# Design review: a helical minibinder against ArsC2

The site on arsenate-mycothiol transferase ArsC2, from Clostridiaceae, poses a problem of mixed chemistry. Its C-terminal helices and loops set leucines, a valine and a proline among polar and charged side chains. A binder has to cover the nonpolar surface without stranding those polar neighbours away from water or a partner.

Every structure and binding effect reported here was computed, not measured.

Target sequence: MEKKVLFLCSQNAARSQMAEAILNIKGKGRFIAYSAGLNPASKIDSFAIEAMKRDDIDISCKKPKAFMEFGNVNFDFIITLCDKAINECPNCSIDTVTVHWGITDPINFKGTDEEKLESYIKIKKDIMTRINVFLSIPIGKLNKLSLETNMQELENLLNLSLI

Starting 90-residue minibinder: MSEEEREELEEYEEELEIGILQYVVLARRGPISREALEEVSEEIREVVREYGDFDSILEIVDRIGEKYGLRDDRGFQVLRSRVERIAERR

Backbone model:
């Protein structure tokens, strides 16, 4: 049975949309990915669409969605991508594995359109790395506490830089 | 080095990096993670066994250790010794 993963951020216009698409491709057969926002935007971010197009992944038809639209879904994993989502996740189940991936919001980057696109591509690569690491976890051999600890320690290592 | 060889090396480095991070974290969890640790250890051995430049592999492992501040990590040191022994037996 495929495990259900929710990527949750504030607007569901960039980070969580990219994460959903990437995991649905890379984790096919093992995971089903979803995404939502606490305060969904009106439309998907055009720089996110262009960044994903560079990997031949089309997210242009995706629409930002509210978390409440998934009230009947029992998620195995909830992965929050922004700090606000941690504090605003009232429907987390006691059985759900929760983890926070601190992914910089690219909407705040200032620069030319080319520089903005590059920041979205960098964020996409950061998400890809975390998904590749997530896919490496021997999920069937770890209980909930061990999974949450494993995922948090991996996030800590990924954020550590001595260079 | 050809472009194809460079791309292949980058793929091996990425697989090795992910495996090392997972190994180190699992090694910190003690007996509960033993089966998971053994599974990841075998995946790392397969990557090392298929790569033909053993000196380059140890340099890659050490670069990854430096990148994540793992030089003195006990699990990392054990893993590095295993990679070295695999490289010497080839």
């Amino acid at each position: 049975m495929e495990k259900k993963v929710l990527f949750l951020c504030s607007q569901n216009a960039a980070r969580s949309q990219m994460a959903e698409a990437i995991l649905n491709i890379k984790g096919k057969g093992r995971f089903i990915a979803y995404s939502a926002g606490l305060n969904p935007a009106s439309k998907i971010d055009s720089f996110a669409i262009e960044a994903m197009k560079r990997d031949d992944i089309d997210i242009s038809c995706k629409k930002p969605k509210a978390f409440m639209e998934f009230g009947n879904v029992n998620f195995d994993f909830i992965i929050t991508l922004c700090d606000k989502a941690i504090n605003e996740c009232p429907n987390c189940s006691i059985d759900t594995v929760t983890v926070h991936w601190g992914i910089t919001d690219p909407i705040n980057f200032k620069g030319t359109d080319e520089e903005k696109l590059e920041s979205y591509i960098k964020i996409k690569k950061d998400i890809m790395t975390r998904i590749n690491v997530f896919l490496s976890i021997p999920i069937g051999k770890l209980n909930k506490l061990s999974l949450e600890t494993n995922m948090q320690e991996l996030e800590n290592l990924l954020n550590l830089s001595l260079i | 080095m050809s472009e194809e060889e460079r791309e292949e090396l980058e793929e091996y480095e990425e697989e090795l990096e992910i495996g090392i991070l997972q190994y180190v974290v699992l090694a910190r969890r003690g007996p509960i993670s033993r089966e998971a640790l053994e599974e990841v250890s075998e995946e790392i051995r397969e990557v090392v066994r298929e790569y033909g430049d053993f000196d380059s592999i140890l340099e890659i492992v050490d670069r990854i250790g430096e990148k994540y501040g793992l030089r003195d990590d006990r699990g990392f040191q054990v893993l590095r010794s295993r990679v070295e022994r695999i490289a010497e037996r080839r």

Each round was made from the best design so far and compared with it.

## The central helix contacts and their rim

Round 1 made Y68L in binder helix 3, where the tyrosine lay against target L157 and L158. It was flagged for a possible large loss of affinity. The binder could no longer be placed reliably on the target. Leucine is also hydrophobic, so the ring's reach and broad face may have been what mattered.

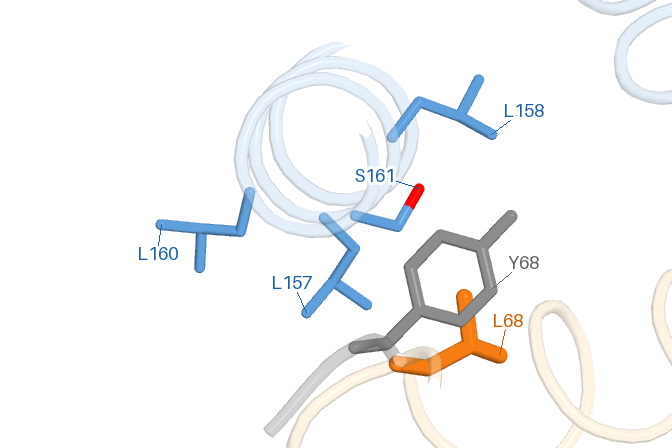
Binder Y68L beside target L157, L158, L160 and S161, with the old side chain gray, the new one orange and target residues blue. Throughout, dashed lines are the polar contacts of just the one model drawn; a bond that most other predictions lack is treated as absent in the text.

Round 2 made V25N in helix 1, replacing a valine nestled among target N150, E153 and L154. According to the structural model, this greatly decreased binding. No dependable arrangement of the complex emerged. An amide probably pays too much for shedding water in a space that valine fills with hydrocarbon.

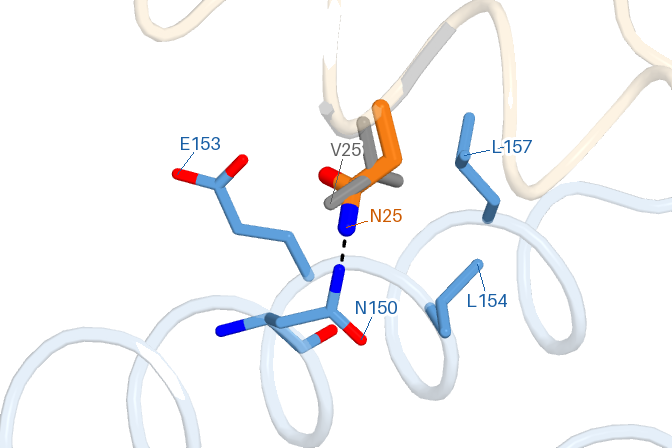
Binder V25N with target N150, E153, L154 and L157.

Round 3 combined V25S, at the same valine, with L70D, in a binder loop that grazed target L157. Here the pair sharply lowered predicted binding, and the binder's position became uncertain. Both substitutions traded nonpolar surface for polar groups, and either could have been responsible.

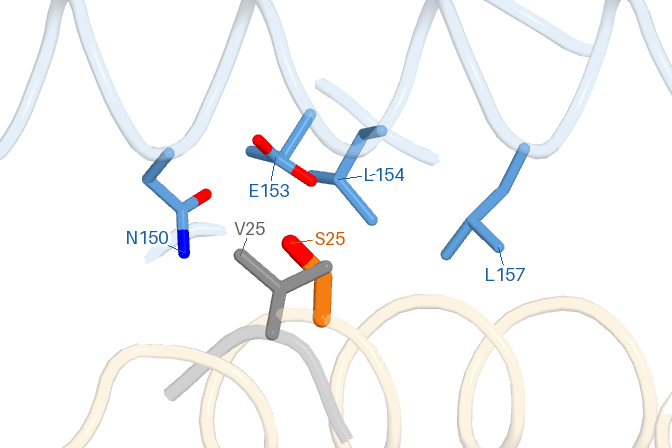
Binder V25S among target N150, E153, L154 and L157.

Round 4 made Q22S/G52S. Binder Q22, in helix 1, hydrogen-bonded to target S136 and N150 and rested on I137 and P138, while the binder's loop residue G52 had no steady target contact. With this pair, the modelled hold on the target loosened greatly, leaving no trustworthy contacts to inspect. Serine may have been too small to replace glutamine, but losing a flexible loop glycine could also have hurt.

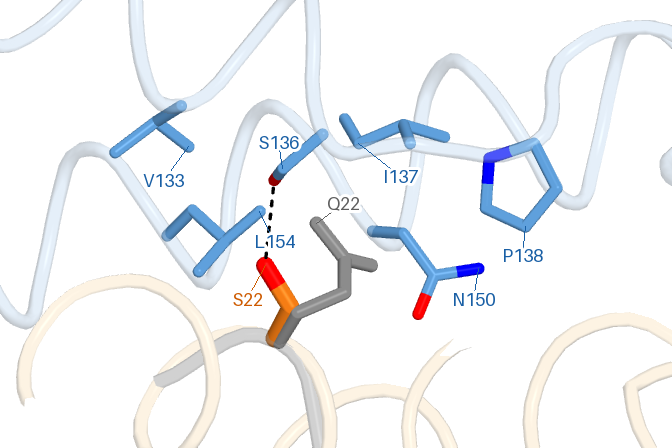
Binder Q22S near target S136, I137, P138 and N150.

Round 5 made R28I/E39D, altering the salt bridges from binder R28 in helix 1 to target E153 and from binder E39 in helix 2 to target K141. Binding-wise, the variant was predicted to be severely impaired. It found no well-defined placement. Removing one charge and shortening the reach of the other plausibly weakened the rim, though their effects were not separated.

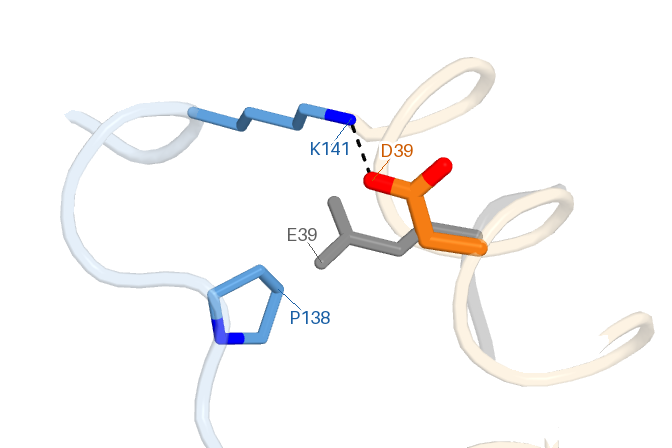
Binder E39D beside target P138 and K141.

Round 6 made V25A/Y68H, changing both the valine beside target L154 and the tyrosine on target L157 and L158. Computed binding deteriorated markedly, and the docking was unreliable. Both replacements offer less nonpolar surface, a possible cause consistent with the earlier single substitutions at these positions.

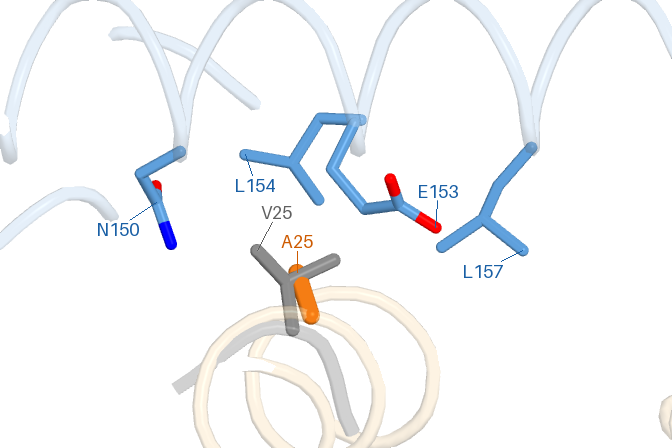
Binder V25A with target N150, E153, L154 and L157.

Round 7 made Q22L alone, removing the amide that bonded to target S136 and N150. The prediction flagged a possible steep loss of affinity, with no credible bound geometry. Leucine cannot hydrogen-bond through its side chain, and its shape may also have fitted poorly. The starting sequence remained the best design so far.

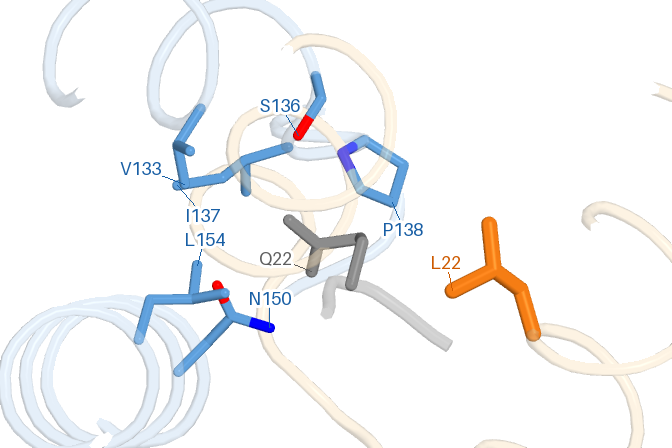
Binder Q22L, laid onto the earlier design's pose, near target S136, I137, P138 and N150.

## The edges of the site

Round 8 made I18A in helix 1, where the isoleucine leaned on target N132 and V133. According to the structural model, binding increased, and I18A was carried forward. Alanine kept both contacts, while binder Q22 gained packing against target S136 and binder E39 against target P138. The smaller side chain probably let the helix settle more snugly.

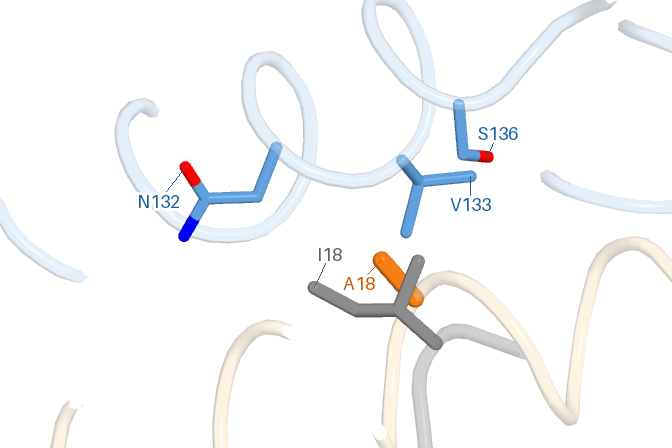
Binder I18A against target N132, V133 and S136.

Round 9 made K67R in helix 3, whose lysine only brushed target L162. Here the substitution lowered predicted binding and was not kept. R67 formed a backbone-to-backbone hydrogen bond with L162, and binder E35 gained a salt bridge to target K141. However, binder L26 lost its packing with target L142, as did binder A36 and E39 with target P138. The lost packing may have outweighed the new polar contacts.

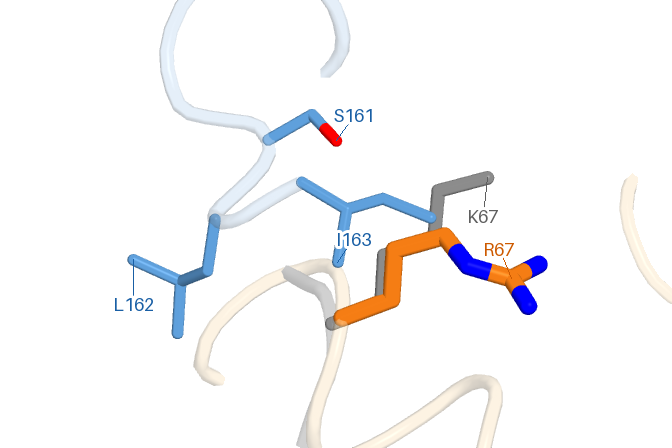
Binder K67R beside target S161, L162 and I163.

Round 10 made E17Q at a helix 1 position with no consistent target contact. The modelled hold on the target was essentially unchanged, and the substitution was set aside. Glutamine just reached target T129, suggesting that this position was too peripheral for its charge to matter much.

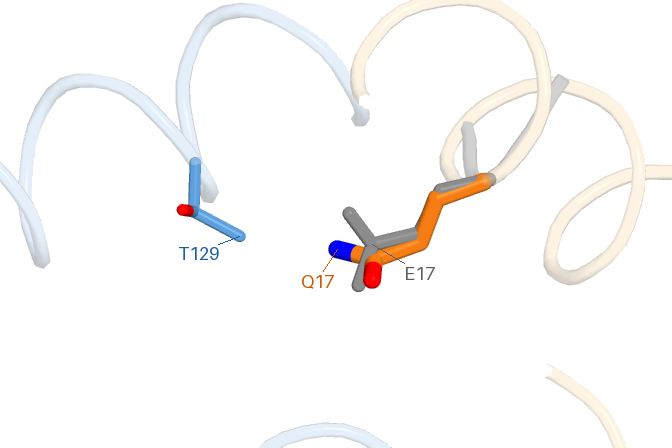
Binder E17Q near target T129.

Round 11 made L70I at the loop leucine that grazed target L157. In predicted binding, the variant was about the same, so leucine stayed. Isoleucine made the same glancing contact, as might be expected from a side chain of equal size and similar character.

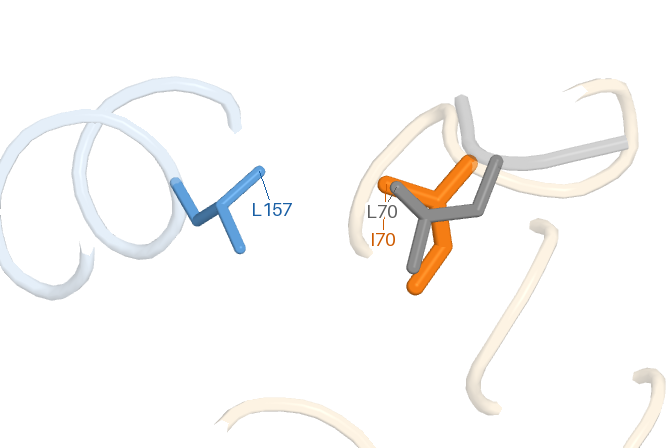
Binder L70I beside target L157.

## The target's proline loop and neighbouring helix

Round 12 made L26N/R28D in helix 1. Binder L26 covered target P138 and L142, while binder R28 by now only skimmed target E153 and L157. Computed binding deteriorated severely, and the complex had no reliable arrangement. Asparagine would put a polar group on a nonpolar patch, and aspartate could repel E153, but neither was tested alone.

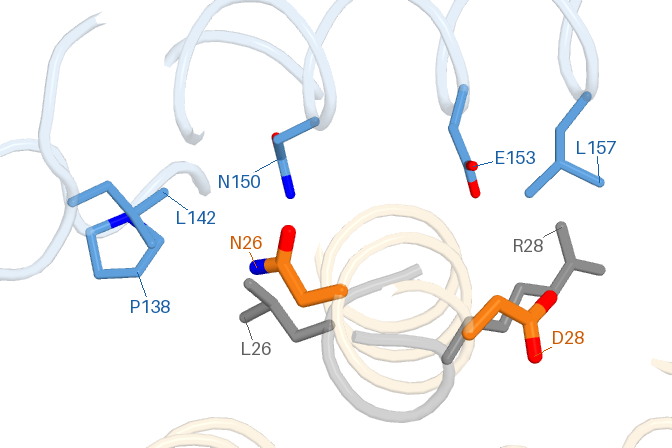
Binder L26N/R28D, laid onto the earlier design's pose, with target P138, L142, N150, E153 and L157.

Round 13 made V25Q/K67R, changing the valine among target N150, E153 and L154 and the lysine near target L162. The pair was flagged for a possible major loss of affinity. The binder's placement was unresolved. Since K67R alone had cost less in the same background, glutamine probably added the further damage, in line with the other polar replacements of V25.

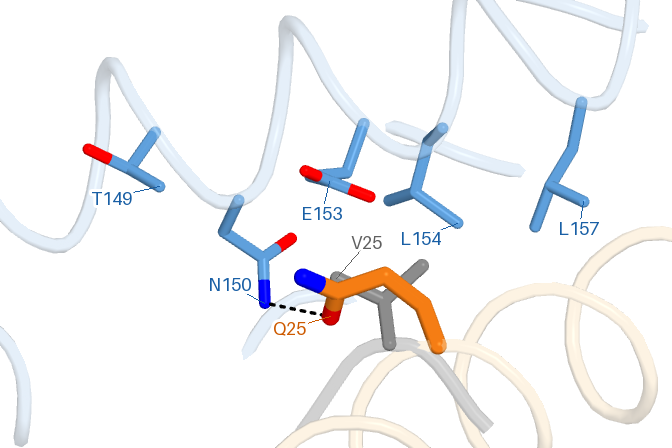
Binder V25Q among target T149, N150, E153, L154 and L157.

Round 14 made L26F, enlarging the side chain over target P138 and L142. The structural model indicated greatly decreased binding. Phenylalanine still touched both residues, but binder E39 and V40 lost their packing against P138. The ring may have propped helix 2 away from the target loop, which would explain why hydrophobic character alone was not enough.

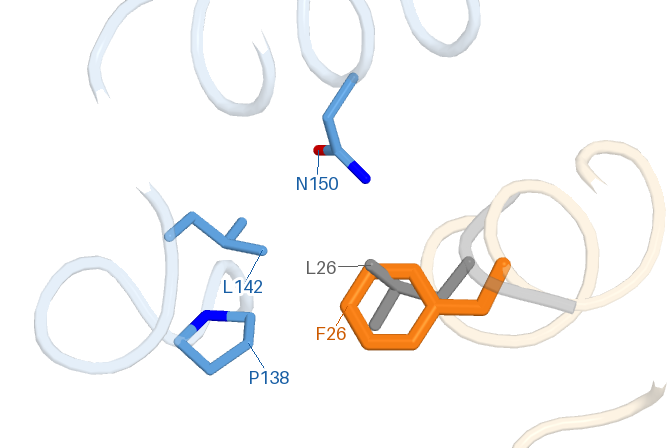
Binder L26F against target P138, L142 and N150.

Round 15 made L70V, shortening the loop residue at the fringe of target L157. Here predicted binding fell steeply, and no dependable complex was obtained. So faint a target contact does not explain the result. Since isoleucine was tolerated, the binder's own fold may need that much bulk.

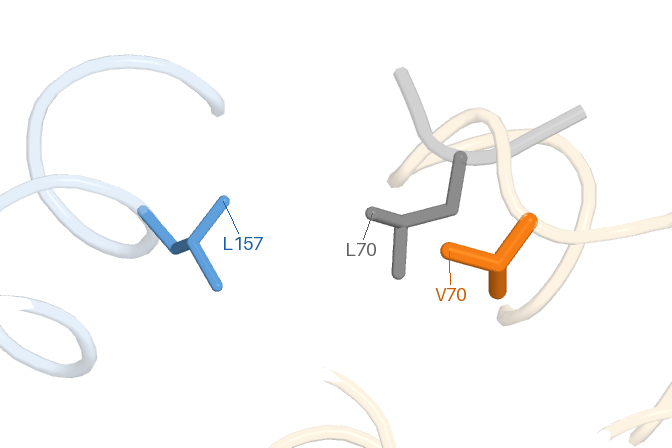
Binder L70V near target L157.

## Around target S136 and the C-terminal tail

Round 16 made Q22T in the design that still carried only I18A. The glutamine hydrogen-bonded to target S136 and N150 and lay against S136, I137 and P138. With Q22T, the modelled hold on the target tightened, and this became the best design so far.

Threonine kept the S136 hydrogen bond and the packing with S136 and I137, but gave up N150 and P138. The backbone of binder A18 gained a hydrogen bond to S136 and binder L21 met target L157, although binder R29 left target T149. Threonine's compact shape and hydroxyl probably allowed a closer fit. Leucine lacks that hydroxyl, and serine, tried only alongside G52S, lacks the methyl group available for packing.

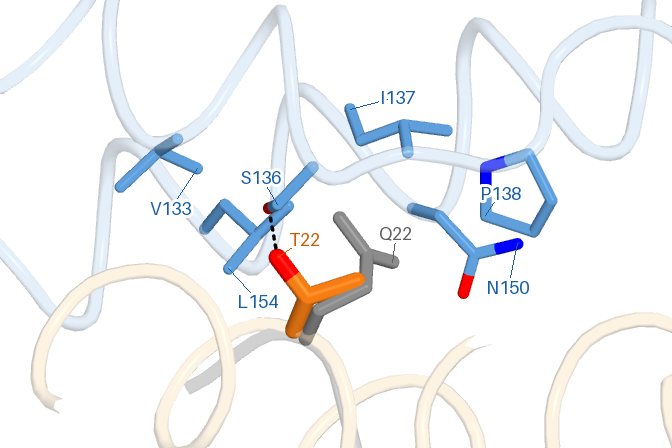
Binder Q22T near target V133, S136, I137, P138 and N150.

Round 17 made G19L/K67R. Binder G19, in helix 1, scarcely reached target S136, whereas binder K67 now had a backbone-to-backbone hydrogen bond with target L162 and rested against I163. Binding-wise, the variant was predicted to be improved, and both substitutions were kept.

L19 settled against S136, R67 preserved the lysine's contacts, and binder R29 regained target T149. Leucine adds surface and favors a helix more than glycine does, which could account for the gain. However, G19L was never tried alone, and K67R had been isolated only before Q22T, so the credit could not be assigned.

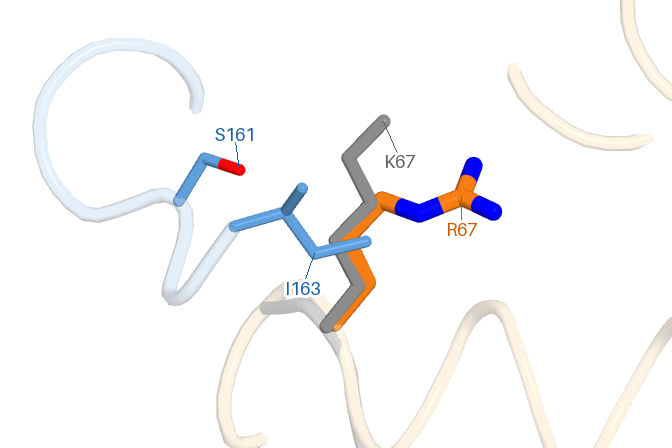
Binder K67R with target S161 and I163.

## The interface as a whole

The best design overall carried I18A/G19L/Q22T/K67R. Its predicted binding was far better than that of the starting design, and its interface was modelled with confidence.

Final sequence: MSEEEREELEEYEEELEALILTYVVLARRGPISREALEEVSEEIREVVREYGDFDSILEIVDRIGERYGLRDDRGFQVLRSRVERIAERR

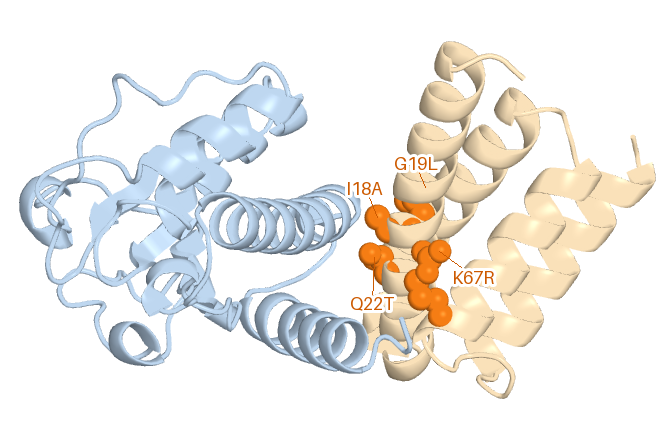
The whole final complex, with the target pale blue, the binder pale orange and the side chains that differ from the start as orange spheres.

The predictions favor a binder anchored by well-fitted hydrophobic side chains: valine at 25 against target N150, E153 and L154, leucine at 26 over target P138 and L142, and tyrosine at 68 on target L157 and L158. Around target S136, they favor a small residue at binder position 18 and a compact hydrogen-bonding threonine at 22. Leucine at 19 and arginine at 67 are supported only as a pair.

In the favored arrangement, binder A36, E39 and V40 stay against target P138, and salt bridges line the rim, from binder R29 to target E153 and from binder E35 to target K141. Binder position 70 appears to need leucine or isoleucine despite its slight target contact.

The predictions argue against polar side chains at binder position 25, phenylalanine at 26, leucine at 22 or 68, and valine at 70. They also warn against any substitution that draws helix 2 off the target's proline, even one that adds a hydrogen bond or salt bridge elsewhere.